Nanobody edits against a Bacteroidota antibiotic biosynthesis monooxygenase

The target was an antibiotic biosynthesis monooxygenase from Bacteroidota, or possibly one domain of it: MKKLTIVAKLKAQKGKESETRKALEALIPITLKEEGCLEYRLHVNTDNEGEFMFYENWTSHDLWQKHMNNTHLQDFVAKMDQFVDGDIDLSTWFEG

The starting binder was a nanobody, numbered here sequentially along its chain: QVQLVESGGGLVQAGASLRLSCAASGSFDGITLAIVGWYRQAPGKQRELVAAINVDLGTTNYADSVKGRFTISRDRAKNMVYLQMNSLKPEDTAVYYCNFAFTRGGRLRSSWGQGTQVTVSS

All structures and binding outcomes that follow are computed predictions, with no affinity measurements behind them.

The first variant, I53L in the binder's CDR2, left predicted affinity essentially unchanged. I53 only grazed N69 on a target helix, and leucine did the same, while binder L57 picked up contact with target Q65. Exchanging these similar hydrophobic side chains made little difference here, and the starting design remained the reference, the best so far.

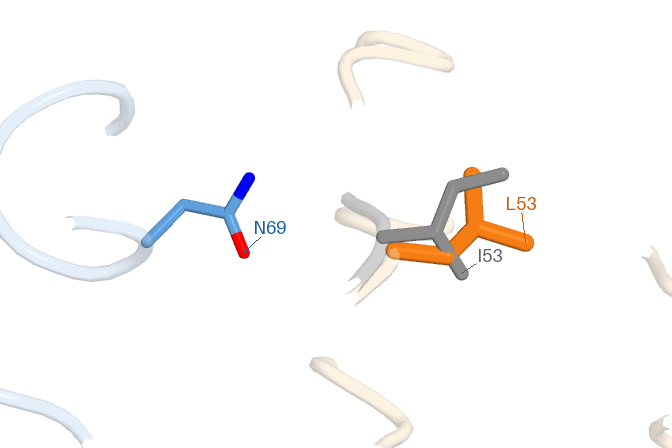
I53L beside target N69, with the old side chain in gray, the new one in orange and target residues in blue. In every panel, a dashed line is a polar contact in that particular model; the text counts only contacts that most of the models share.

L108D, in CDR3, was a far poorer predicted binder and was dropped. L108 had rested against target M68, I88 and L90, with a backbone hydrogen bond to I88. With aspartate, no reliable binding pose emerged. The likely problem was placing a charge among hydrophobic side chains, where it would lose water and find no partner.

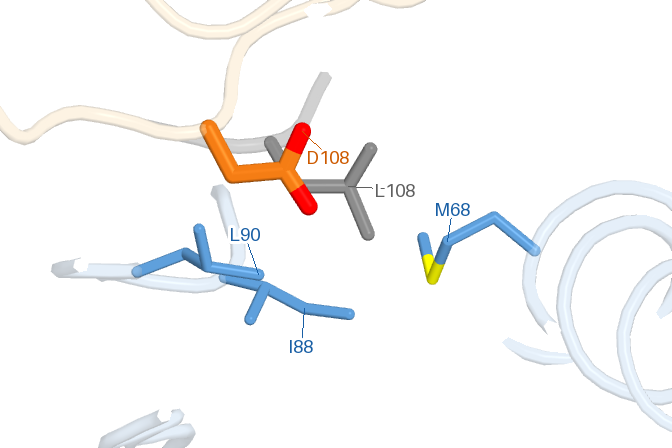
L108D with target M68, I88 and L90.

Back in CDR2, N54Y was computed to be neutral. The asparagine had only brushed target Q65 and N69, whereas tyrosine packed against N69, and binder R107 gained contact with target D89. The added contact brought no predicted benefit, so the reference stood.

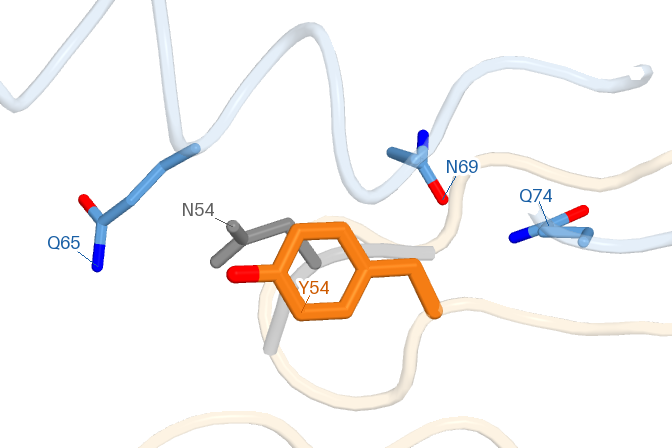
N54Y with target Q65, N69 and Q74.

I53M was expected neither to help nor to hurt. Methionine is longer and more flexible than isoleucine, yet it too only skimmed target N69. The reference kept its isoleucine.

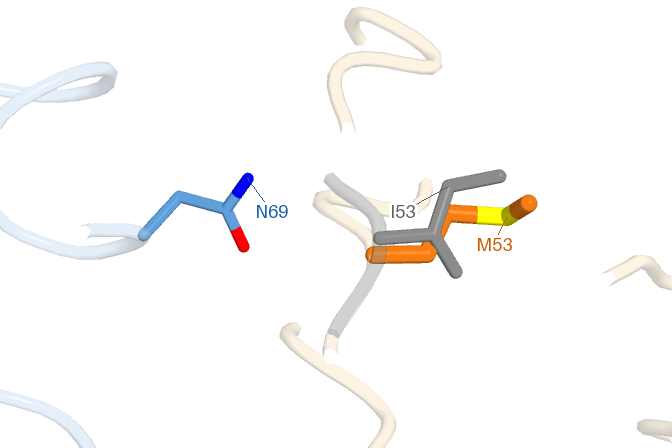
I53M beside target N69.

With G106A, in CDR3, predicted affinity again held steady. The glycine made a backbone-to-backbone hydrogen bond with L90 on a target strand, and alanine preserved it, while binder L57 gained contact with target Q65. Such a bond needs no particular side chain, which may explain why the methyl group was tolerated. The edit was not kept.

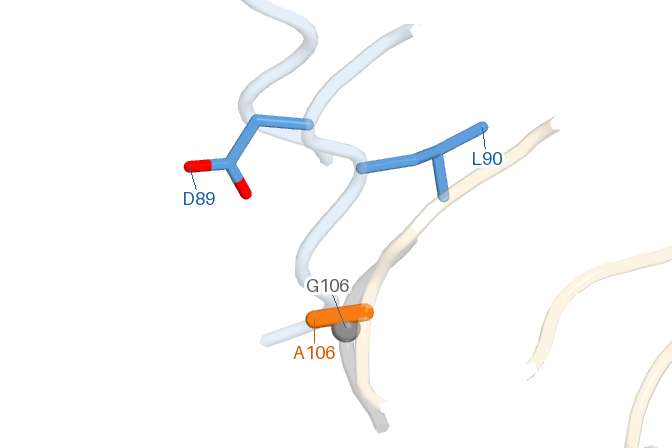
G106A with target D89 and L90.

G106M also gave a predicted binder on a par with the reference. The backbone bond to target L90 survived, and the longer side chain reached target S91. There was evidently room here, but filling it earned nothing in the prediction, so glycine stayed.

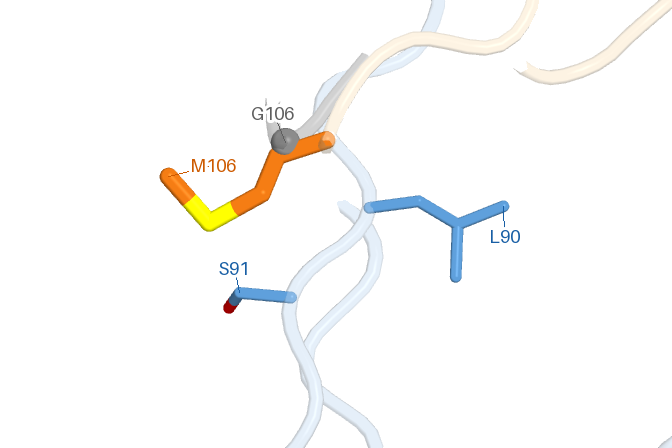
G106M with target L90 and S91.

T103L, also in CDR3, increased predicted affinity. Threonine had scarcely reached target L90, while leucine packed against it. Two leucines make a natural hydrophobic pair, although a new contact alone does not establish the cause of a gain. This variant became the reference.

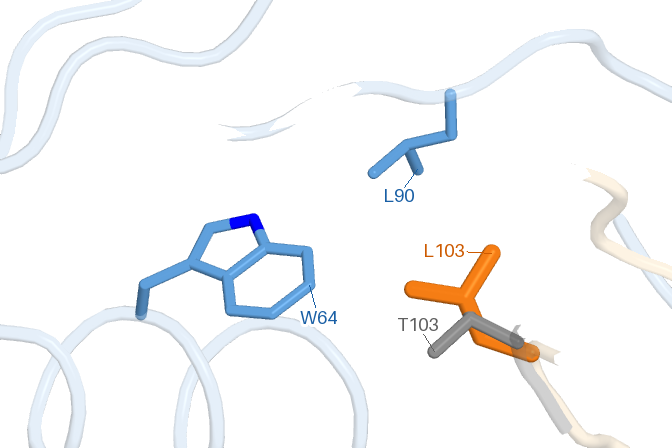
T103L with target W64 and L90.

From there, L103D left predicted affinity about where it was. Aspartate fell back to a glancing contact with target L90. Had hydrophobic packing been the whole explanation for leucine's gain over threonine, we would have expected a loss, so the contacts do not fully explain this position. It tolerated a charge that position 108 had not. L103 stayed in the reference.

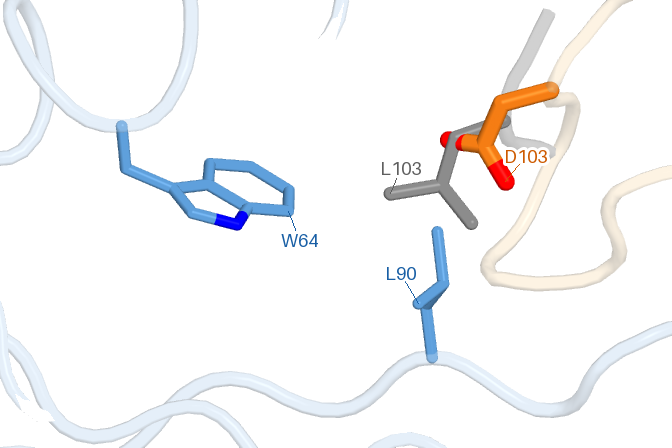
L103D with target W64 and L90.

L108F was computed to be strongly favorable. In the reference, leucine lay against target M68 and I88. Phenylalanine kept those contacts and the backbone bond to I88, and also reached V77, M80 and L90. Its flat ring appeared to fill a hydrophobic pocket between the target's helices and strand.

The surroundings shifted too. Binder L33 gained contact with target W64, and at target Q74, binder Y39 added a hydrogen bond and L49 added packing as I35 lost contact. T103L+L108F became the reference.

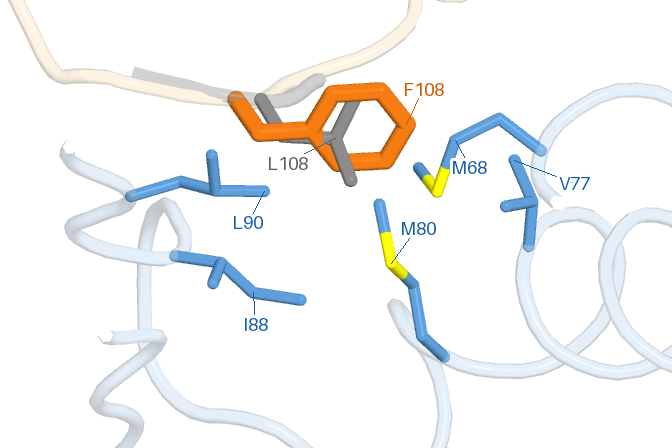
L108F with target M68, V77, M80, I88 and L90.

On this new background, I53L decreased predicted affinity and was set aside. Either side chain still only grazed target N69, but the neighbors changed. Binder N54 gained a hydrogen bond to the backbone of target Q65 and packing on N69, while binder N61 lost its hydrogen bond to target T71. The cost may therefore have been indirect, through a shift in CDR2. An edit that had been neutral in one design did not stay neutral in another.

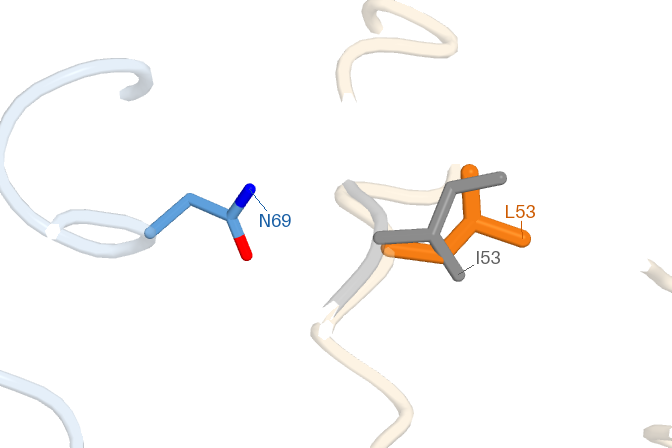
I53L beside target N69, in the T103L+L108F background.

N54R was expected to reduce affinity sharply. In this reference, N54 hydrogen-bonded to target Q65. Arginine did so too, and packed against Q65 and N69. Around it, however, binder I35 lost contact with target N69, binder L57 lost target Q65, and the bond from binder N61 to target T71 disappeared. The long, charged side chain may have been accommodated at its neighbors' expense. The reference was unchanged.

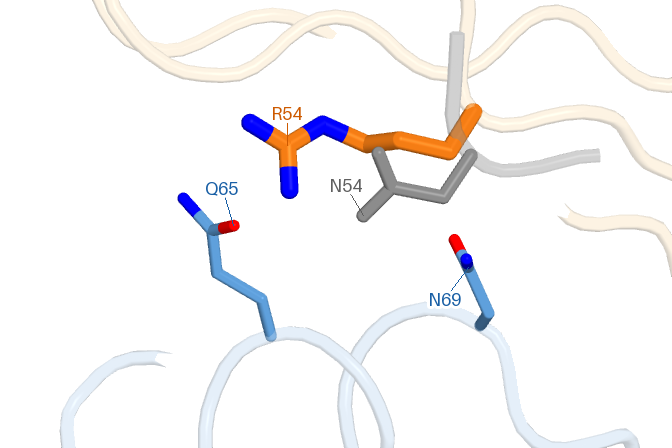
N54R with target Q65 and N69.

F108V made a much poorer predicted binder. Valine retained the backbone bond to target I88 and packed on V77, I88 and L90, but no longer reached M68 or M80. Binder L33 also lost target W64 and Q65, and Y39 lost a hydrogen bond to target Q74, although I35 regained contact there. Valine was hydrophobic but apparently too small for the pocket, so F108 stayed.

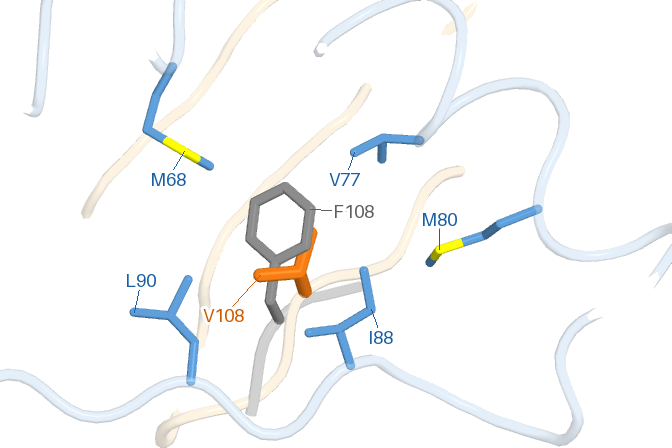
F108V with target M68, V77, M80, I88 and L90.

N54L was expected to enhance affinity. It traded asparagine's hydrogen bond to target Q65 for packing against Q65, K66 and N69, and binder L57 gained contact with target D62. Those helix residues are polar, but their side chains have carbon segments on which a leucine can rest. A compact, uncharged side chain seemed to suit that surface. T103L+L108F+N54L became the reference.

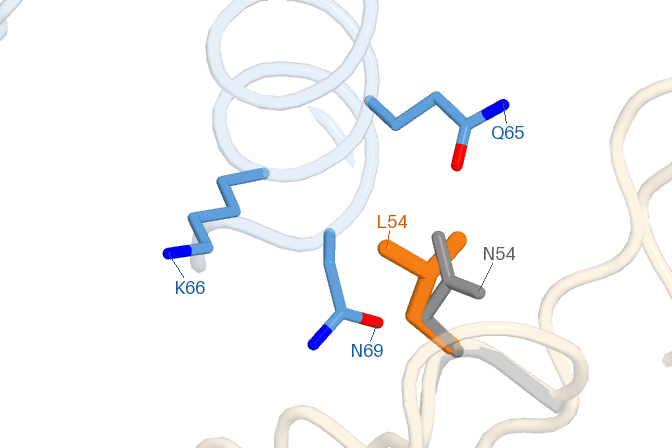
N54L with target Q65, K66 and N69.

In CDR1, L33Q was computed to be highly unfavorable and was discarded. Leucine had packed against target W64, Q65 and M68. Glutamine kept the W64 and Q65 contacts and formed hydrogen bonds to target H61 and Q65, but let go of M68, while binder L57 lost target D62. New hydrogen bonds must pay for the water they displace, and these probably could not make up for the lost hydrophobic packing.

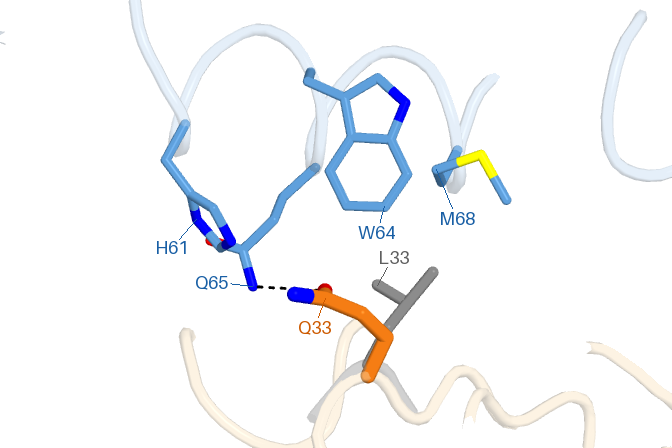
L33Q with target H61, W64, Q65 and M68.

F108L, restoring the original residue, lowered predicted affinity. Leucine held on to target M68 and I88, backbone bond included, but gave up V77, M80 and L90. Binder L33 lost target W64, and the contacts gained, a backbone bond from binder T32 to target Q65 and I35 packing on target Q74, evidently did not compensate. This supported the idea that the pocket needed fuller occupancy, and F108 was retained.

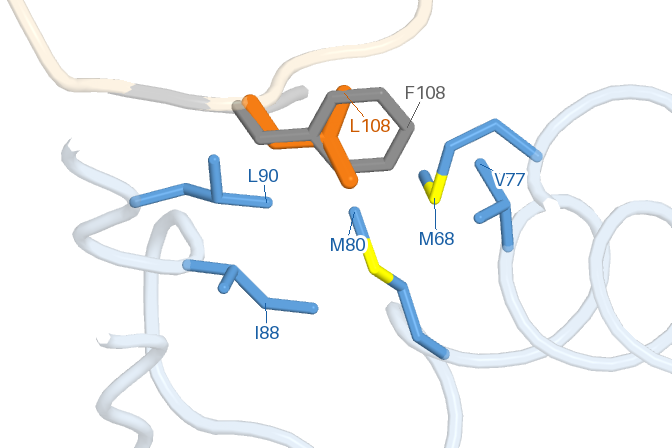
F108L with target M68, V77, M80, I88 and L90.

A52K, in CDR2, was expected to hurt considerably. Alanine had made only slight contact with target N69 and Q74. Lysine packed on Q74 and hydrogen-bonded to it, binder I35 also gained contact there, and R107 formed a salt bridge with target D87. But the hydrogen bonds from binder Y39 to target Q74 and from binder N61 to target T71 were lost. Lysine may have intruded on an already well-arranged polar region, and the reference kept alanine.

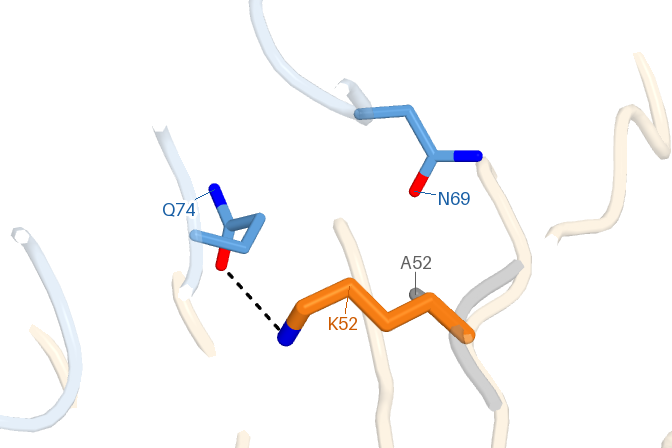
A52K with target N69 and Q74.

Farther along CDR2, L57N made no appreciable difference to predicted affinity. Leucine had leaned on target D62 and Q65, whereas asparagine made no persistent contact with the target. That packing therefore seemed dispensable, and its loss was unlikely to explain much in other variants. The reference remained as it was.

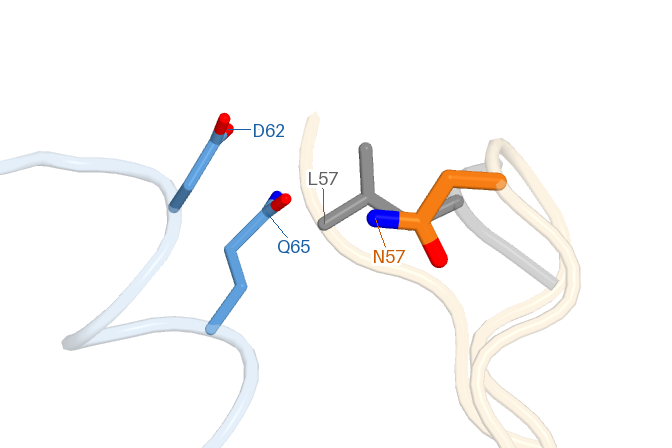
L57N with target D62 and Q65.

Predicted affinity fell steeply with L54Y, which was not kept. Tyrosine hydrogen-bonded to target Q65 and packed on Q65 and N69, but lacked leucine's contact with K66. Binder R107 gained a salt bridge with target D87, while binder L33, L57 and N61 lost their links to target W64, D62 and T71, respectively. Tyrosine had been neutral against asparagine in the starting design, so its bulk was not always a liability. Here it replaced a more favorable residue, and may have fitted the changed interface less well.

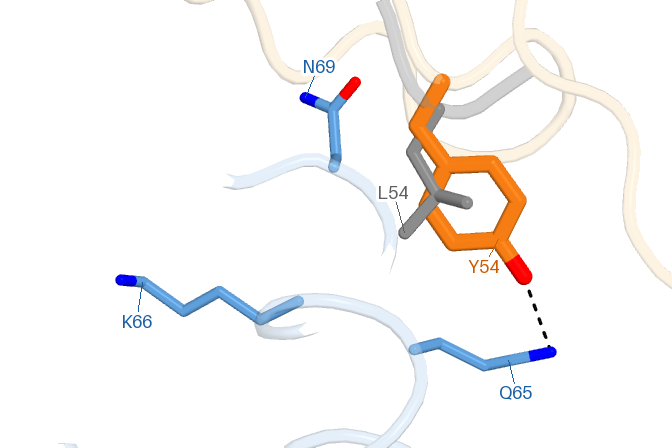
L54Y with target Q65, K66 and N69.

F108W was a markedly poorer predicted binder, and the reference stood. Tryptophan preserved the backbone bond to target I88 and packed on M68, I88 and L90, but missed V77 and M80. Binder L57 also lost contact with target D62, as did R107 with target D87. The larger ring system reached less of the pocket, suggesting that it could not settle in as phenylalanine did.

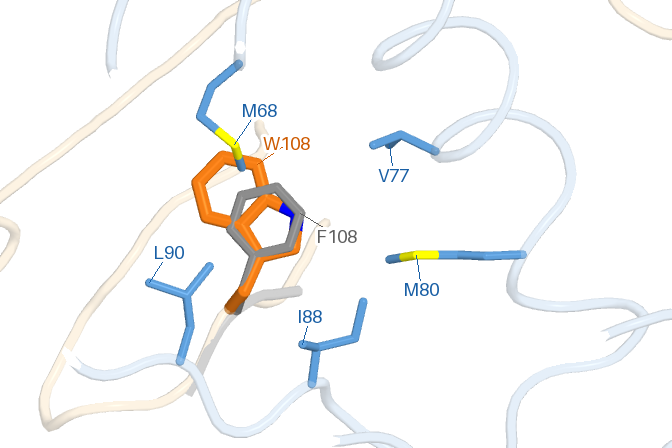
F108W with target M68, V77, M80, I88 and L90.

The best design overall was thus N54L+T103L+L108F, a far better predicted binder than the start, with a confidently modelled interface: QVQLVESGGGLVQAGASLRLSCAASGSFDGITLAIVGWYRQAPGKQRELVAAILVDLGTTNYADSVKGRFTISRDRAKNMVYLQMNSLKPEDTAVYYCNFAFLRGGRFRSSWGQGTQVTVSS

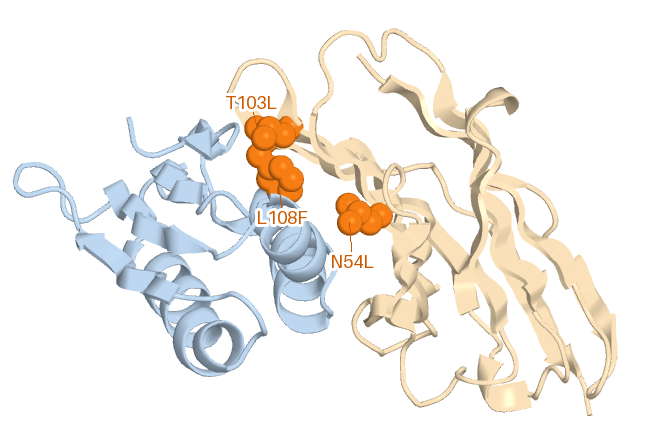
The whole final complex, with the target in pale blue, the binder in pale orange and the side chains that differ from the start as orange spheres.

So what did this target want from a binder? Above all, the predictions favored phenylalanine at binder position 108, in the pocket formed by target M68, V77, M80, I88 and L90. Leucine, valine, tryptophan and aspartate all fared worse, pointing to a need for shape as well as hydrophobicity. Along the neighboring helix, they favored leucine at 33, against target W64, Q65 and M68, and leucine at 54, against target Q65, K66 and N69. Leucine at 103, beside target L90, was preferred to threonine, though aspartate did about as well.

Around these positions, the final model held backbone bonds from binder G106 and F108 to the target strand, and salt bridges from binder R107 and R109 to target D89 and D87. Binder Y39, T59 and N61 hydrogen-bonded to the target around N69, T71 and Q74. Most of these links were never tested directly, but the one from binder N61 to target T71 vanished in several poorer predicted binders and looked worth preserving.

The predictions favored keeping A52 and I53, and were indifferent to the substitutions tried at 57 and 106. In the improved designs, they argued against lysine at 52, arginine or tyrosine at 54, and glutamine at 33. Each of those residues made a hydrogen bond to the target yet lowered predicted affinity, so a new contact was best judged together with what was lost around it.